Biochemist: The target is an Lrp/AsnC family transcriptional regulator from Thermoprotei: MPIYNVYIVSYDEKFIEEVERELSRLSRILKKSRSIVVKSLYYYRVECQGEEELGSALKRLVDVGVISWAKVERTMG

The starting Fv, numbered sequentially along each chain, is: VH: QVQLVQSGAEVKKPGASVKVSCKAFGYTFTSYSIHWVRQAPGQGLEWVGWIDPNSGKTNYAQKFQGRVTMTRDTSISTAYMELSRLRSDDTAVYYCARFTLSSPGDNIWGQGTMVTVSS VL: DIQMTQSPSSVSASVGDRVTIACRASESVRKLFNWYQQRPGKAPQLLIYAASKLASGVPSRFSGSGSGTDFTLTINSLQPEDFATYYCQQLFSYPETFGGGTKLEIK

Predicted complex (target, then binder):
């Protein structure tokens, strides 16, 4: 199964639990961390079958205002 | 067909407890949170709390802290809400709802369970 | 807790009318805000999410607007099936809270 890096910017820490529930619905979270330097930046390494569904869900979370920004990128494995 | 089916109406006396069930059909039960919302007769909607069926984690409105317990049994795809020390103002229809922020059109509500608390 | 104040509490209108329902939050909820329709004896149904986005299958005569604290639901050219009770909801902070409802009645 492909592995992806997911980067999320949220200025409201209260939503991270909801974000992680959505990620867990669509993928298996392998690693998670938060940047010490850029405190609003969250990082997840996830395993899922396809990027499209994951990307669409993250876009909707941006649209509803739960997160400010998201990026998904595939790893080599 | 995706649906949530709730247990039948209950009549209780003050001081008793009630446990309402919410069985999920047609989807992966552990993939969506279950919210509980109640509505007193002729009144508006009041959020009681939610449960994450995967982890069992819950969040309750402060008004219900200490009186409400939300659980689930993943083997039968069923969520439960138990409310204790019932009083007459707990009389309401109790709804369960499948909820997601990323796909709001996928929110599905159960048919509701009438709980009547009377002497 | 965030208080959601809905107005009016009821409105009488005729088929074909335009109706506007307001909802005010006691503090900013940004766009984490929904509108629901509830017909008698039925569970609520989602109409509007993210303040302005139509839920799937909702007719285009429904629209929502607002951000922060002041939100409106507008129904253009009322149809017979629109006579129901409407609720706003904030999802910004726990506990999630609903407005008191607006009952839309046929004149």
């Amino acid at each position: 199964m492909p592995i992806y890096n997911v980067y999320i910017v949220s200025y409201d820490e209260k939503f991270i639990e909801e974000v992680e529930r959505e990620l867990s619905r669509l993928s298996r979270i392998l690693k998670k961390s938060r940047s010490i330097v850029v405190k609003s930046l969250y990082y997840y390494r996830v395993e899922c079958q396809g990027e499209e569904e994951l990307g669409s869900a993250l876009k909707r979370l941006v649209d509803v205002g739960v997160i400010s920004w998201a990026k998904v990128e595939r790893t080599m494995g | 067909q995706v649906q949530l089916v709730q247990s039948g109406a209950e009549v209780k006396k003050p001081g008793a407890s009630v446990k309402v069930s919410c069985k999920a059909f047609g989807y992966t039960f552990t993939s969506y949170s279950i919210h509980w919302v109640r509505q007193a007769p002729g009144q508006g909607l009041e959020w009681v709390g939610w449960i994450d069926p995967n982890s069992g984690k819950t969040n309750y409105a402060q008004k219900f802290q200490g009186r409400v317990t939300m659980t689930r049994d993943t083997s039968i795809s069923t969520a439960y809400m138990e409310l204790s020390r019932l009083r007459s103002d707990d009389t309401a229809v109790y709804y369960c709802a499948r909820f997601t922020l990323s796909s709001p059109g996928d929110n599905i509500w159960g048919q509701g369970t009438m709980v009547t608390v009377s002497s | 807790d965030i208080q959601m104040t809905q107005s009016p509490s009821s409105v009488s209108a005729s088929v074909g009318d335009r109706v506007t329902i307001a909802c005010r939050a006691s503090e900013s909820v940004r766009k984490l805000f929904n509108w629901y329709q509830q017909r008698p004896g039925k569970a609520p149904q989602l109409l509007i999410y993210a303040a302005s986005k139509l839920a799937s299958g909702v007719p285009s005569r429904f629209s929502g607007s607002g951000s922060g604290t002041d939100f409106t639901l507008t129904i253009n050219s009322l149809q017979p099936e629109d006579f129901a009770t409407y609720y706003c909801q904030q999802l910004f902070s726990y506990p999630e809270t609903f407005g008191g409802g607006t009952k839309l009645e046929i004149k």

Structural biologist: All structures and binding effects here are computed, not measured.

Biochemist: VH Ser31 rests against target Arg25, VH Ser33 grazes Arg21, VH Lys57 pairs with Glu17, and VL Leu32 covers Phe15 and Val64. Is VH Ser31Gly/Ser33Gln/Lys57Arg with VL Leu32Phe an upgrade?

Structural biologist: No, a predicted downgrade. The mutant cannot be placed reliably, so the cause is unclear.

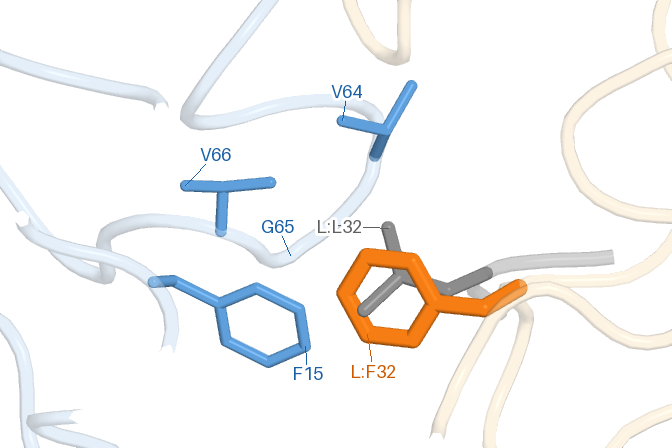
VL Leu32Phe near target Phe15 and Val64, with the old side chain gray, the new orange and target residues blue. The close-ups each come from a single predicted structure, whose polar contacts are dashed; only those that persist from model to model count as bonds in the text.

Biochemist: VH Ser31 and Tyr32 contact target Arg25, VH Ser103 skims Arg25 and Arg60, and VL Phe92 meets Phe15. Would VH Ser31Phe/Tyr32Ser/Ser103Gly with VL Phe92Trp beat the parent?

Structural biologist: Probably not; it is predicted to fall short. Its geometry is too uncertain to say why.

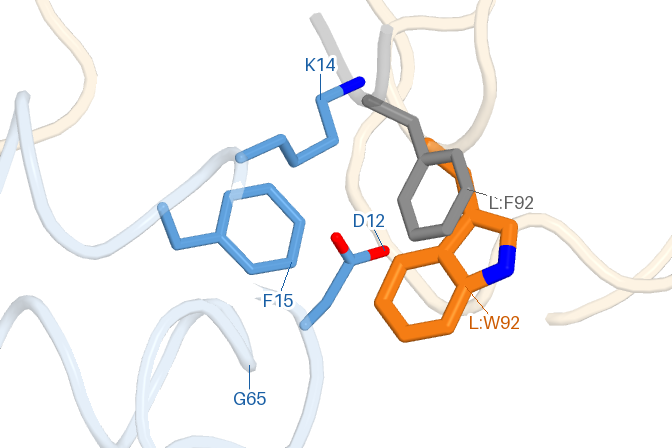
VL Phe92Trp beside target Lys14 and Phe15.

Biochemist: Give a verdict on VH Leu101Ile with VL Tyr49Arg/Phe92Thr. The leucine lies against target Glu18, the framework tyrosine brushes Val64, and the phenylalanine meets Phe15.

Structural biologist: Looser, by prediction. Losing the ring against target Phe15 may hurt, though no dependable structure shows it.

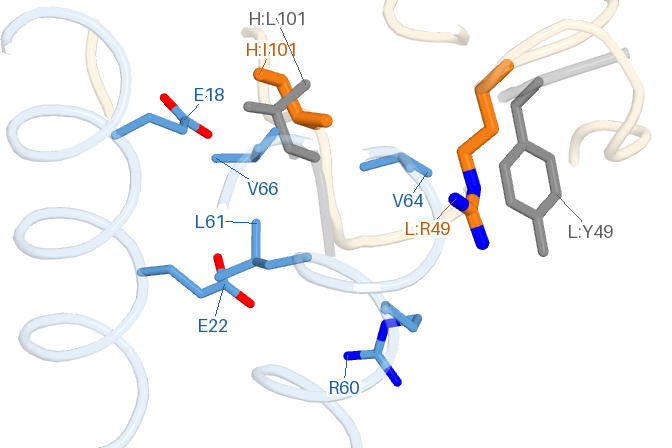
VH Leu101Ile and VL Tyr49Arg with target Glu18 and Val64.

Biochemist: Is VH Tyr32Ala/Leu101Phe with VL Tyr49Arg an upgrade? The old residues contact target Arg25, Glu18 and, faintly, Val64.

Structural biologist: No, a large computed downgrade, with no trustworthy contacts to explain it.

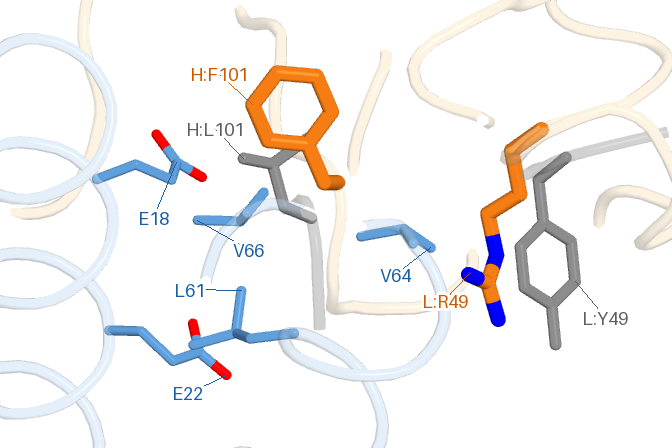
VH Leu101Phe and VL Tyr49Arg with target Glu18 and Val64.

Biochemist: VH Ser102 hydrogen-bonds to target Glu22 and Arg25, while VH Tyr32 and VL Phe92 touch Arg25 and Phe15 respectively. Would VH Tyr32Val/Ser102Phe with VL Phe92Glu outdo the parent?

Structural biologist: Probably not; weaker binding is expected. Its placement is uncertain, but phenylalanine cannot replace serine's hydroxyl bonds, which may contribute.

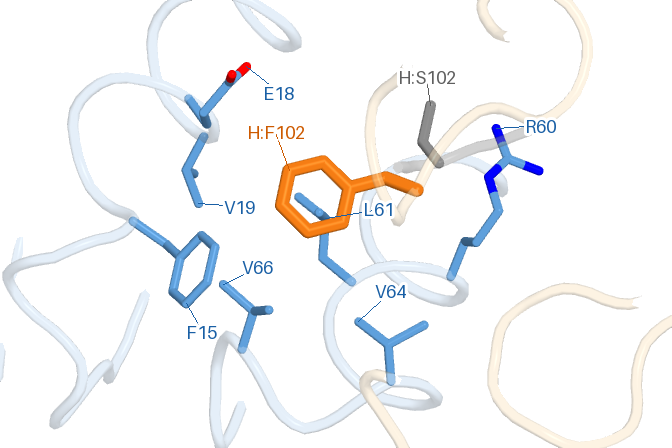
VH Ser102Phe near target Arg60 and Leu61.

Biochemist: VL Lys31 only grazes target Val64. Is VL Lys31Trp tighter, looser or the same?

Structural biologist: Looser in the predictions. The bulky ring may fit poorly at this edge, but its contacts are unresolved.

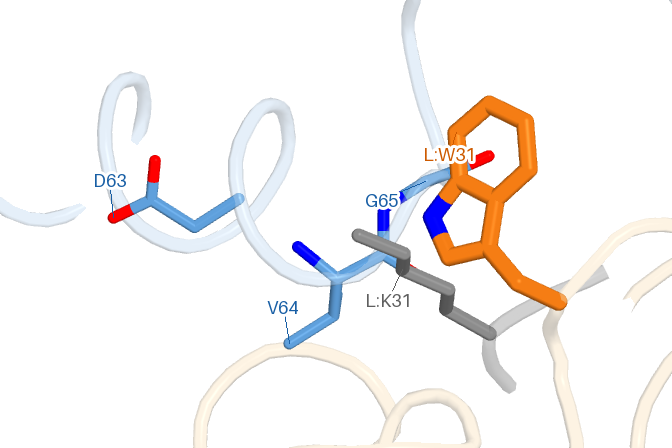
VL Lys31Trp beside target Asp63, Val64 and Gly65.

Biochemist: VH Ser33, in CDR-H1, scarcely reaches target Arg21. Is VH Ser33Asp an upgrade?

Structural biologist: Yes, a large predicted upgrade, and it becomes the parent. The aspartate forms salt bridges with target Arg21 and Arg25, and VH Asp52 and Thr100 also engage Arg25. Pairing both arginines apparently outweighs the like charge of nearby target Glu18 and the packing lost at VH Ser31, VH Tyr32 and VL Ala50.

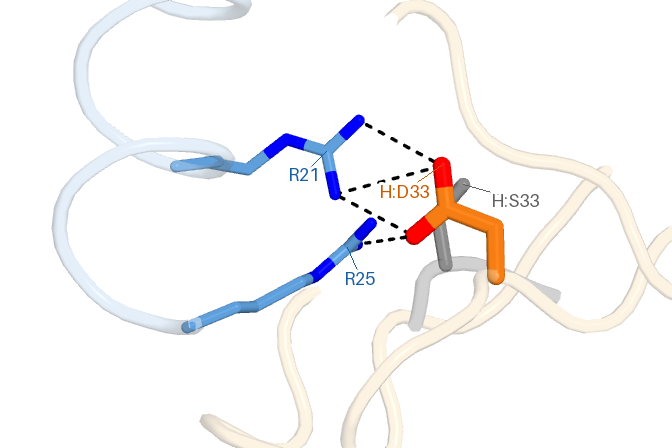
VH Ser33Asp with target Arg21 and Arg25.

Biochemist: Would VH Thr30Tyr/Leu101Ile/Ser102Asn/Ser103Asp beat this parent? VH Leu101 and Ser102 both engage target Glu22 and Leu61, while VH Thr30 skims Arg25 and VH Ser103 skims Arg60.

Structural biologist: Probably not; it is expected to fall far short. Disturbing the close fit of CDR-H3 is a plausible cause, though no reliable arrangement emerges.

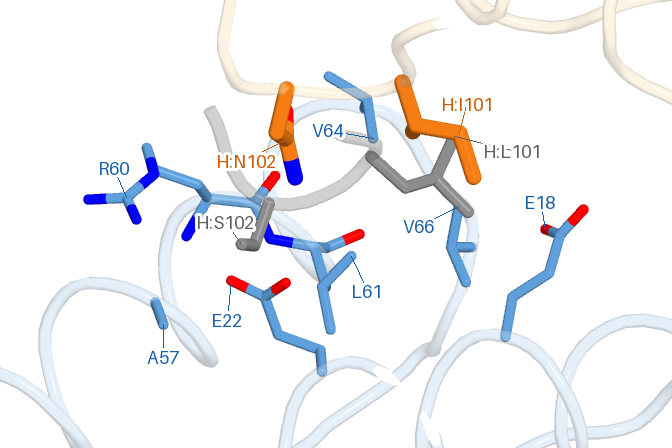
VH Leu101Ile/Ser102Asn near target Glu22, Arg60 and Leu61.

Biochemist: VH Asp33 bridges target Arg21 and Arg25, VH Trp50 leans on Arg21, and VH Ser103 brushes Arg60. Your verdict on VH Asp33Trp/Trp50Tyr/Ser103Asp?

Structural biologist: Far looser, as modelled. VH Trp33 lies against target Glu18 and Arg21, VH Tyr50 makes no lasting contact, and VH Asp103 stays marginal. VH Asp52 also releases Arg25, so lost salt bridges probably matter.

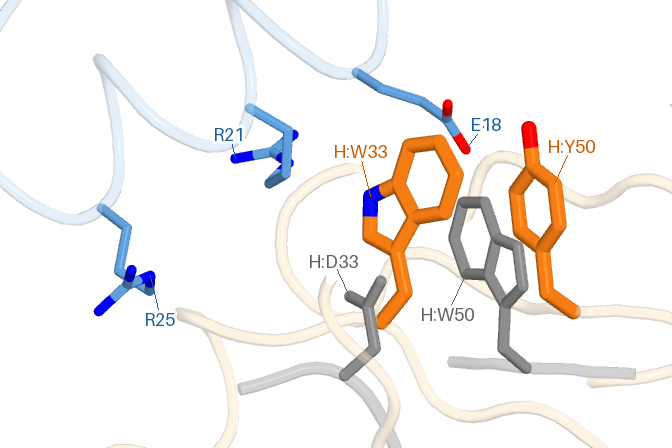
VH Asp33Trp/Trp50Tyr with target Glu18, Arg21 and Arg25.

Biochemist: VH Asn54 lightly touches target Ser24 and Arg25. Is VH Asn54Asp an upgrade?

Structural biologist: No, a predicted downgrade. The aspartate finds no stable partner. The contacts leave the loss unexplained, but merely adding acid near the arginines seems insufficient.

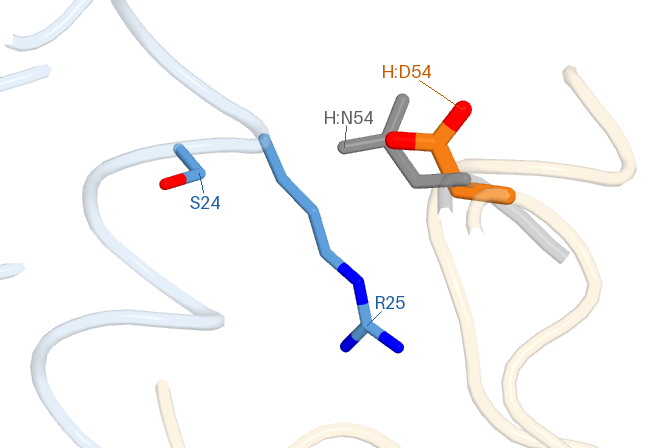
VH Asn54Asp beside target Ser24 and Arg25.

Biochemist: The VH Leu101 side chain touches target Leu61 and Val66, VL Phe92 meets Lys14 and Phe15, and VL Glu96 has no regular partner. Would VH Leu101Phe with VL Phe92Arg/Glu96Trp beat the parent?

Structural biologist: Most likely, yes; it is predicted to bind better and becomes the parent. VH Phe101 spans target Phe15, Glu18 and Val66, keeping the backbone bond to Glu22. VL Arg92 pairs with target Asp12 but approaches the positive Lys14, and VL Trp96 stays unengaged. The VH ring may fill a largely hydrophobic patch better, though its effect is not isolated.

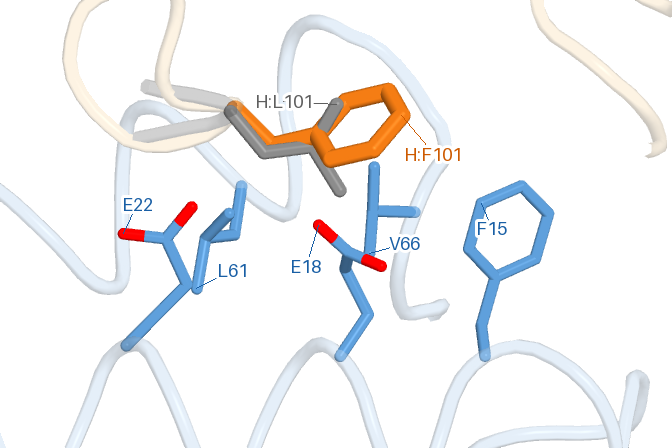
VH Leu101Phe among target Phe15, Glu18 and Val66.

Biochemist: VL Leu91 just brushes target Phe15. Tighter, looser or the same for VL Leu91Phe?

Structural biologist: The same, by prediction, so the parent stays. The ring and VL Leu32 both gain contact with target Val64, apparently to little benefit.

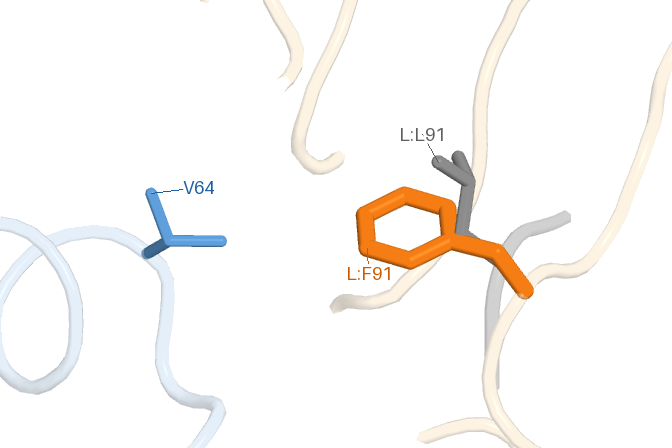
VL Leu91Phe beside target Val64.

Biochemist: VH Pro104 touches target Val64. In VL, Phe33 lacks a steady contact, Leu91 grazes target Phe15, and Arg92 pairs with target Asp12. Is VH Pro104Leu with VL Phe33Leu/Leu91Phe/Arg92Phe an upgrade?

Structural biologist: Yes, a computed upgrade, and all four changes carry forward. The restored VL Phe92 covers target Lys14 and Phe15, with a backbone hydrogen bond to Lys14. The other three positions keep similar contacts. Regaining aromatic packing and removing repulsion may help, but the credit belongs to the set.

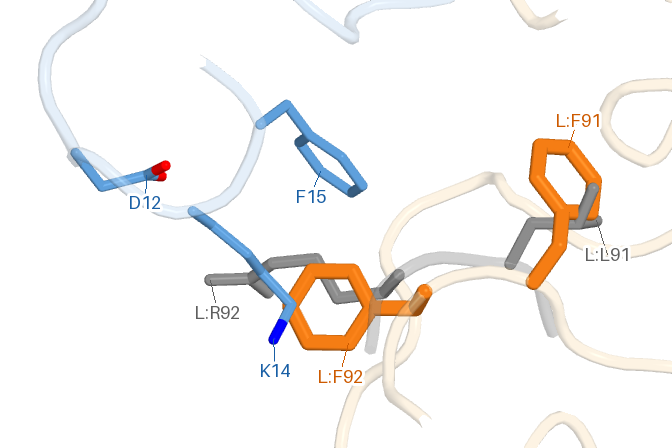
VL Leu91Phe/Arg92Phe with target Asp12, Lys14 and Phe15.

Biochemist: VH Ser31 grazes target Arg25, VH Asn54 rests on it, VH Asp52 bridges it and Arg21, and VH Phe101 spans Phe15, Glu18 and Val66. If built, would VH Ser31Thr/Asp52Asn/Asn54Gly/Phe101Leu beat the parent?

Structural biologist: Probably not; much weaker binding is predicted. VH Thr31 reaches target Arg25, but VH Asn52 and Gly54 disengage, and VH Asp33 loses its Arg25 bridge. VH Leu101 misses target Phe15 and Val66. Both charge pairing and hydrophobic packing seem to suffer.

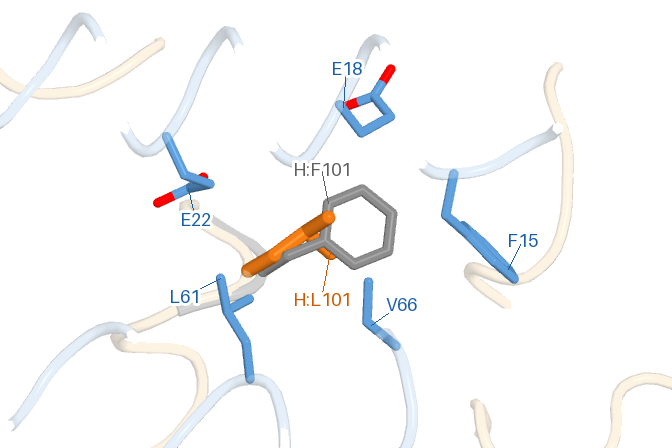
VH Phe101Leu among target Phe15, Glu18 and Val66.

Biochemist: Your verdict on VH Ser31Gly alone, where the serine hardly touches target Arg25?

Structural biologist: The same predicted binding, so the parent stays. Glycine makes a backbone hydrogen bond to Arg25, and the serine side chain looks dispensable.

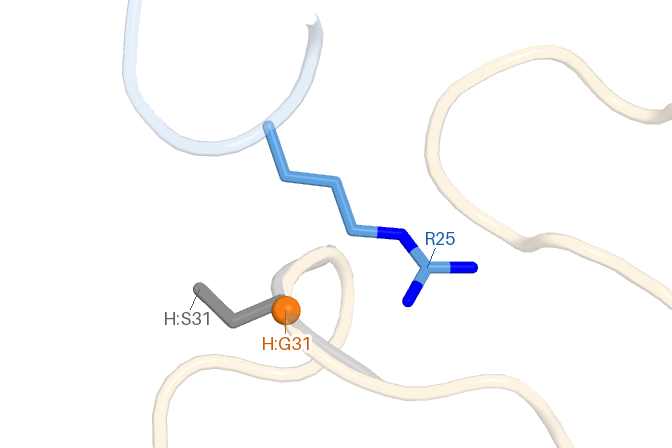
VH Ser31Gly beside target Arg25.

Biochemist: Is VH Asp52Gln/Asn54Val with VL Leu32Ile/Phe92Trp an upgrade? The old VH pair holds target Arg21 and Arg25 between them, and both VL residues touch target Phe15.

Structural biologist: No, a steep modelled downgrade. VH Gln52 and VL Ile32 make only glancing contacts, VH Val54 disengages, and VH Thr100 loses its hydrogen bonds. VL Trp92 keeps the old contacts, so the weakened polar network is a likelier cause.

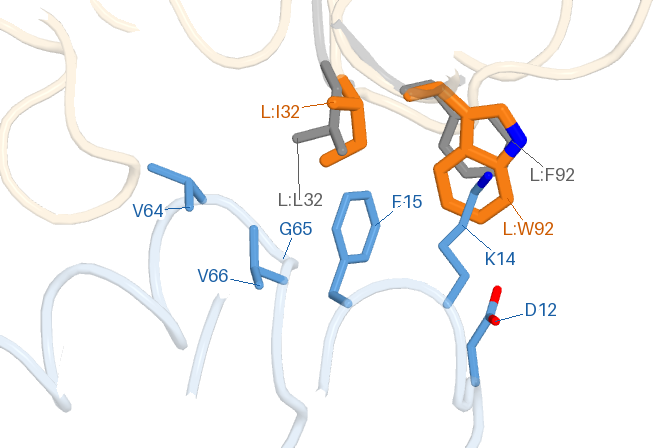
VL Leu32Ile/Phe92Trp near target Lys14, Phe15 and Val64.

Biochemist: VH Phe101 meets target Phe15, which VL Phe91 skims, and VH Ser102 bonds to Glu22 and Arg60. Would VH Phe101Tyr/Ser102Thr with VL Phe91Gly outdo the parent?

Structural biologist: Probably not; it is expected to fall short. VH Tyr101 loses target Phe15, VH Thr102 keeps most contacts, and VL Gly91 stays marginal. VH Asn54 and Thr100 lose their holds on target Arg25. Perhaps even small additions shift this snug loop.

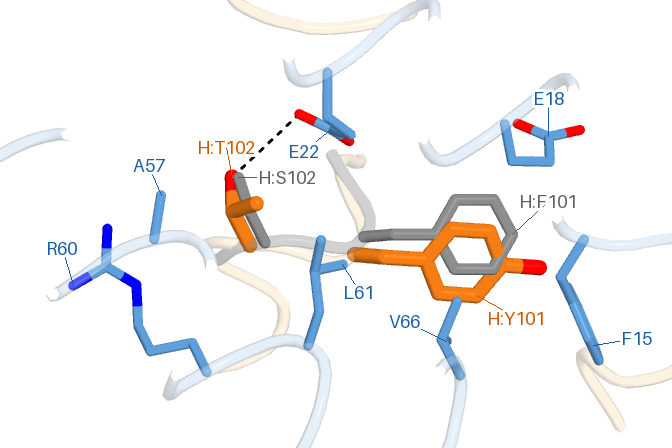
VH Phe101Tyr/Ser102Thr with target Phe15, Glu22 and Arg60.

Biochemist: VH Tyr32 brushes target Arg25, VH Asp52 bridges Arg21 and Arg25, VL Ser93 grazes Lys14, and VL Tyr94 hydrogen-bonds to Glu18. Your verdict on VH Tyr32Trp/Asp52Glu with VL Ser93Asn/Tyr94Arg?

Structural biologist: Far looser, by prediction. VH Trp32 disengages and VH Glu52 bridges only target Arg21. VL Asn93 bonds to target Lys14, while VL Arg94 pairs with Glu18 but sits near Arg21. That repulsion and the lost bridge may outweigh the new bonds.

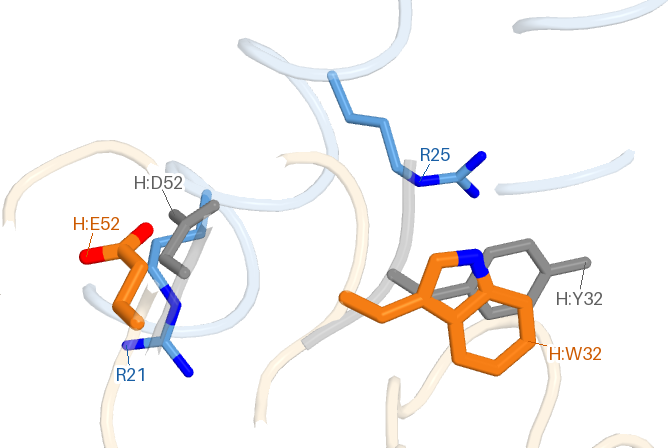
VH Tyr32Trp/Asp52Glu with target Arg21 and Arg25.

Biochemist: Which mutant ranks highest overall?

Structural biologist: VH Ser33Asp/Leu101Phe/Pro104Leu with VL Phe33Leu/Leu91Phe/Glu96Trp, which has a confidently modelled interface and is predicted to bind far better than the start: VH: QVQLVQSGAEVKKPGASVKVSCKAFGYTFTSYDIHWVRQAPGQGLEWVGWIDPNSGKTNYAQKFQGRVTMTRDTSISTAYMELSRLRSDDTAVYYCARFTFSSLGDNIWGQGTMVTVSS VL: DIQMTQSPSSVSASVGDRVTIACRASESVRKLLNWYQQRPGKAPQLLIYAASKLASGVPSRFSGSGSGTDFTLTINSLQPEDFATYYCQQFFSYPWTFGGGTKLEIK

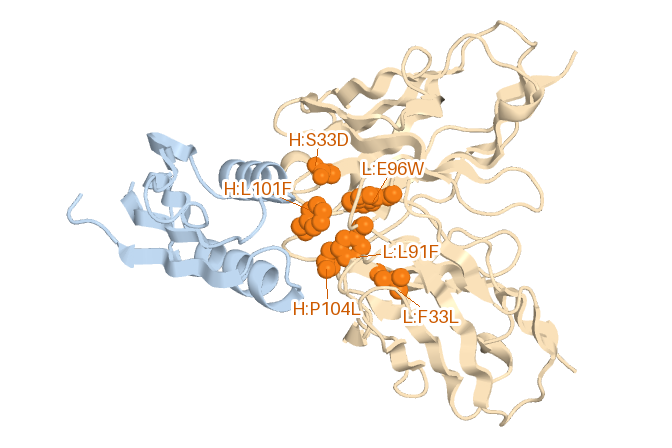
The final complex, with the target pale blue, the binder pale orange and side chains differing from the start as orange spheres.

Biochemist: What does this target want from a binder?

Structural biologist: The predictions favor short acidic side chains at VH 33 and 52 to pair with target Arg21 and Arg25, supported by VH Trp50 and Asn54. VH Asp33 has the clearest evidence, since it improves the ranking on its own.

In CDR-H3, they favor small hydrogen-bonding residues, VH Thr100 and Ser102, facing target Glu22. Hydrophobic side chains cover the patch around target Phe15, Val64 and Val66, notably VH Phe101 and Leu104 and VL Leu32 and Phe92. These preferences rest on combined changes. At the edges, VH Lys57 and VL Arg30 pair with target Glu17 and Asp12.

They disfavor mutants that neutralize or enlarge either aspartate, add acid at VH 54, enlarge VH Ser102 or put tryptophan at VL 31.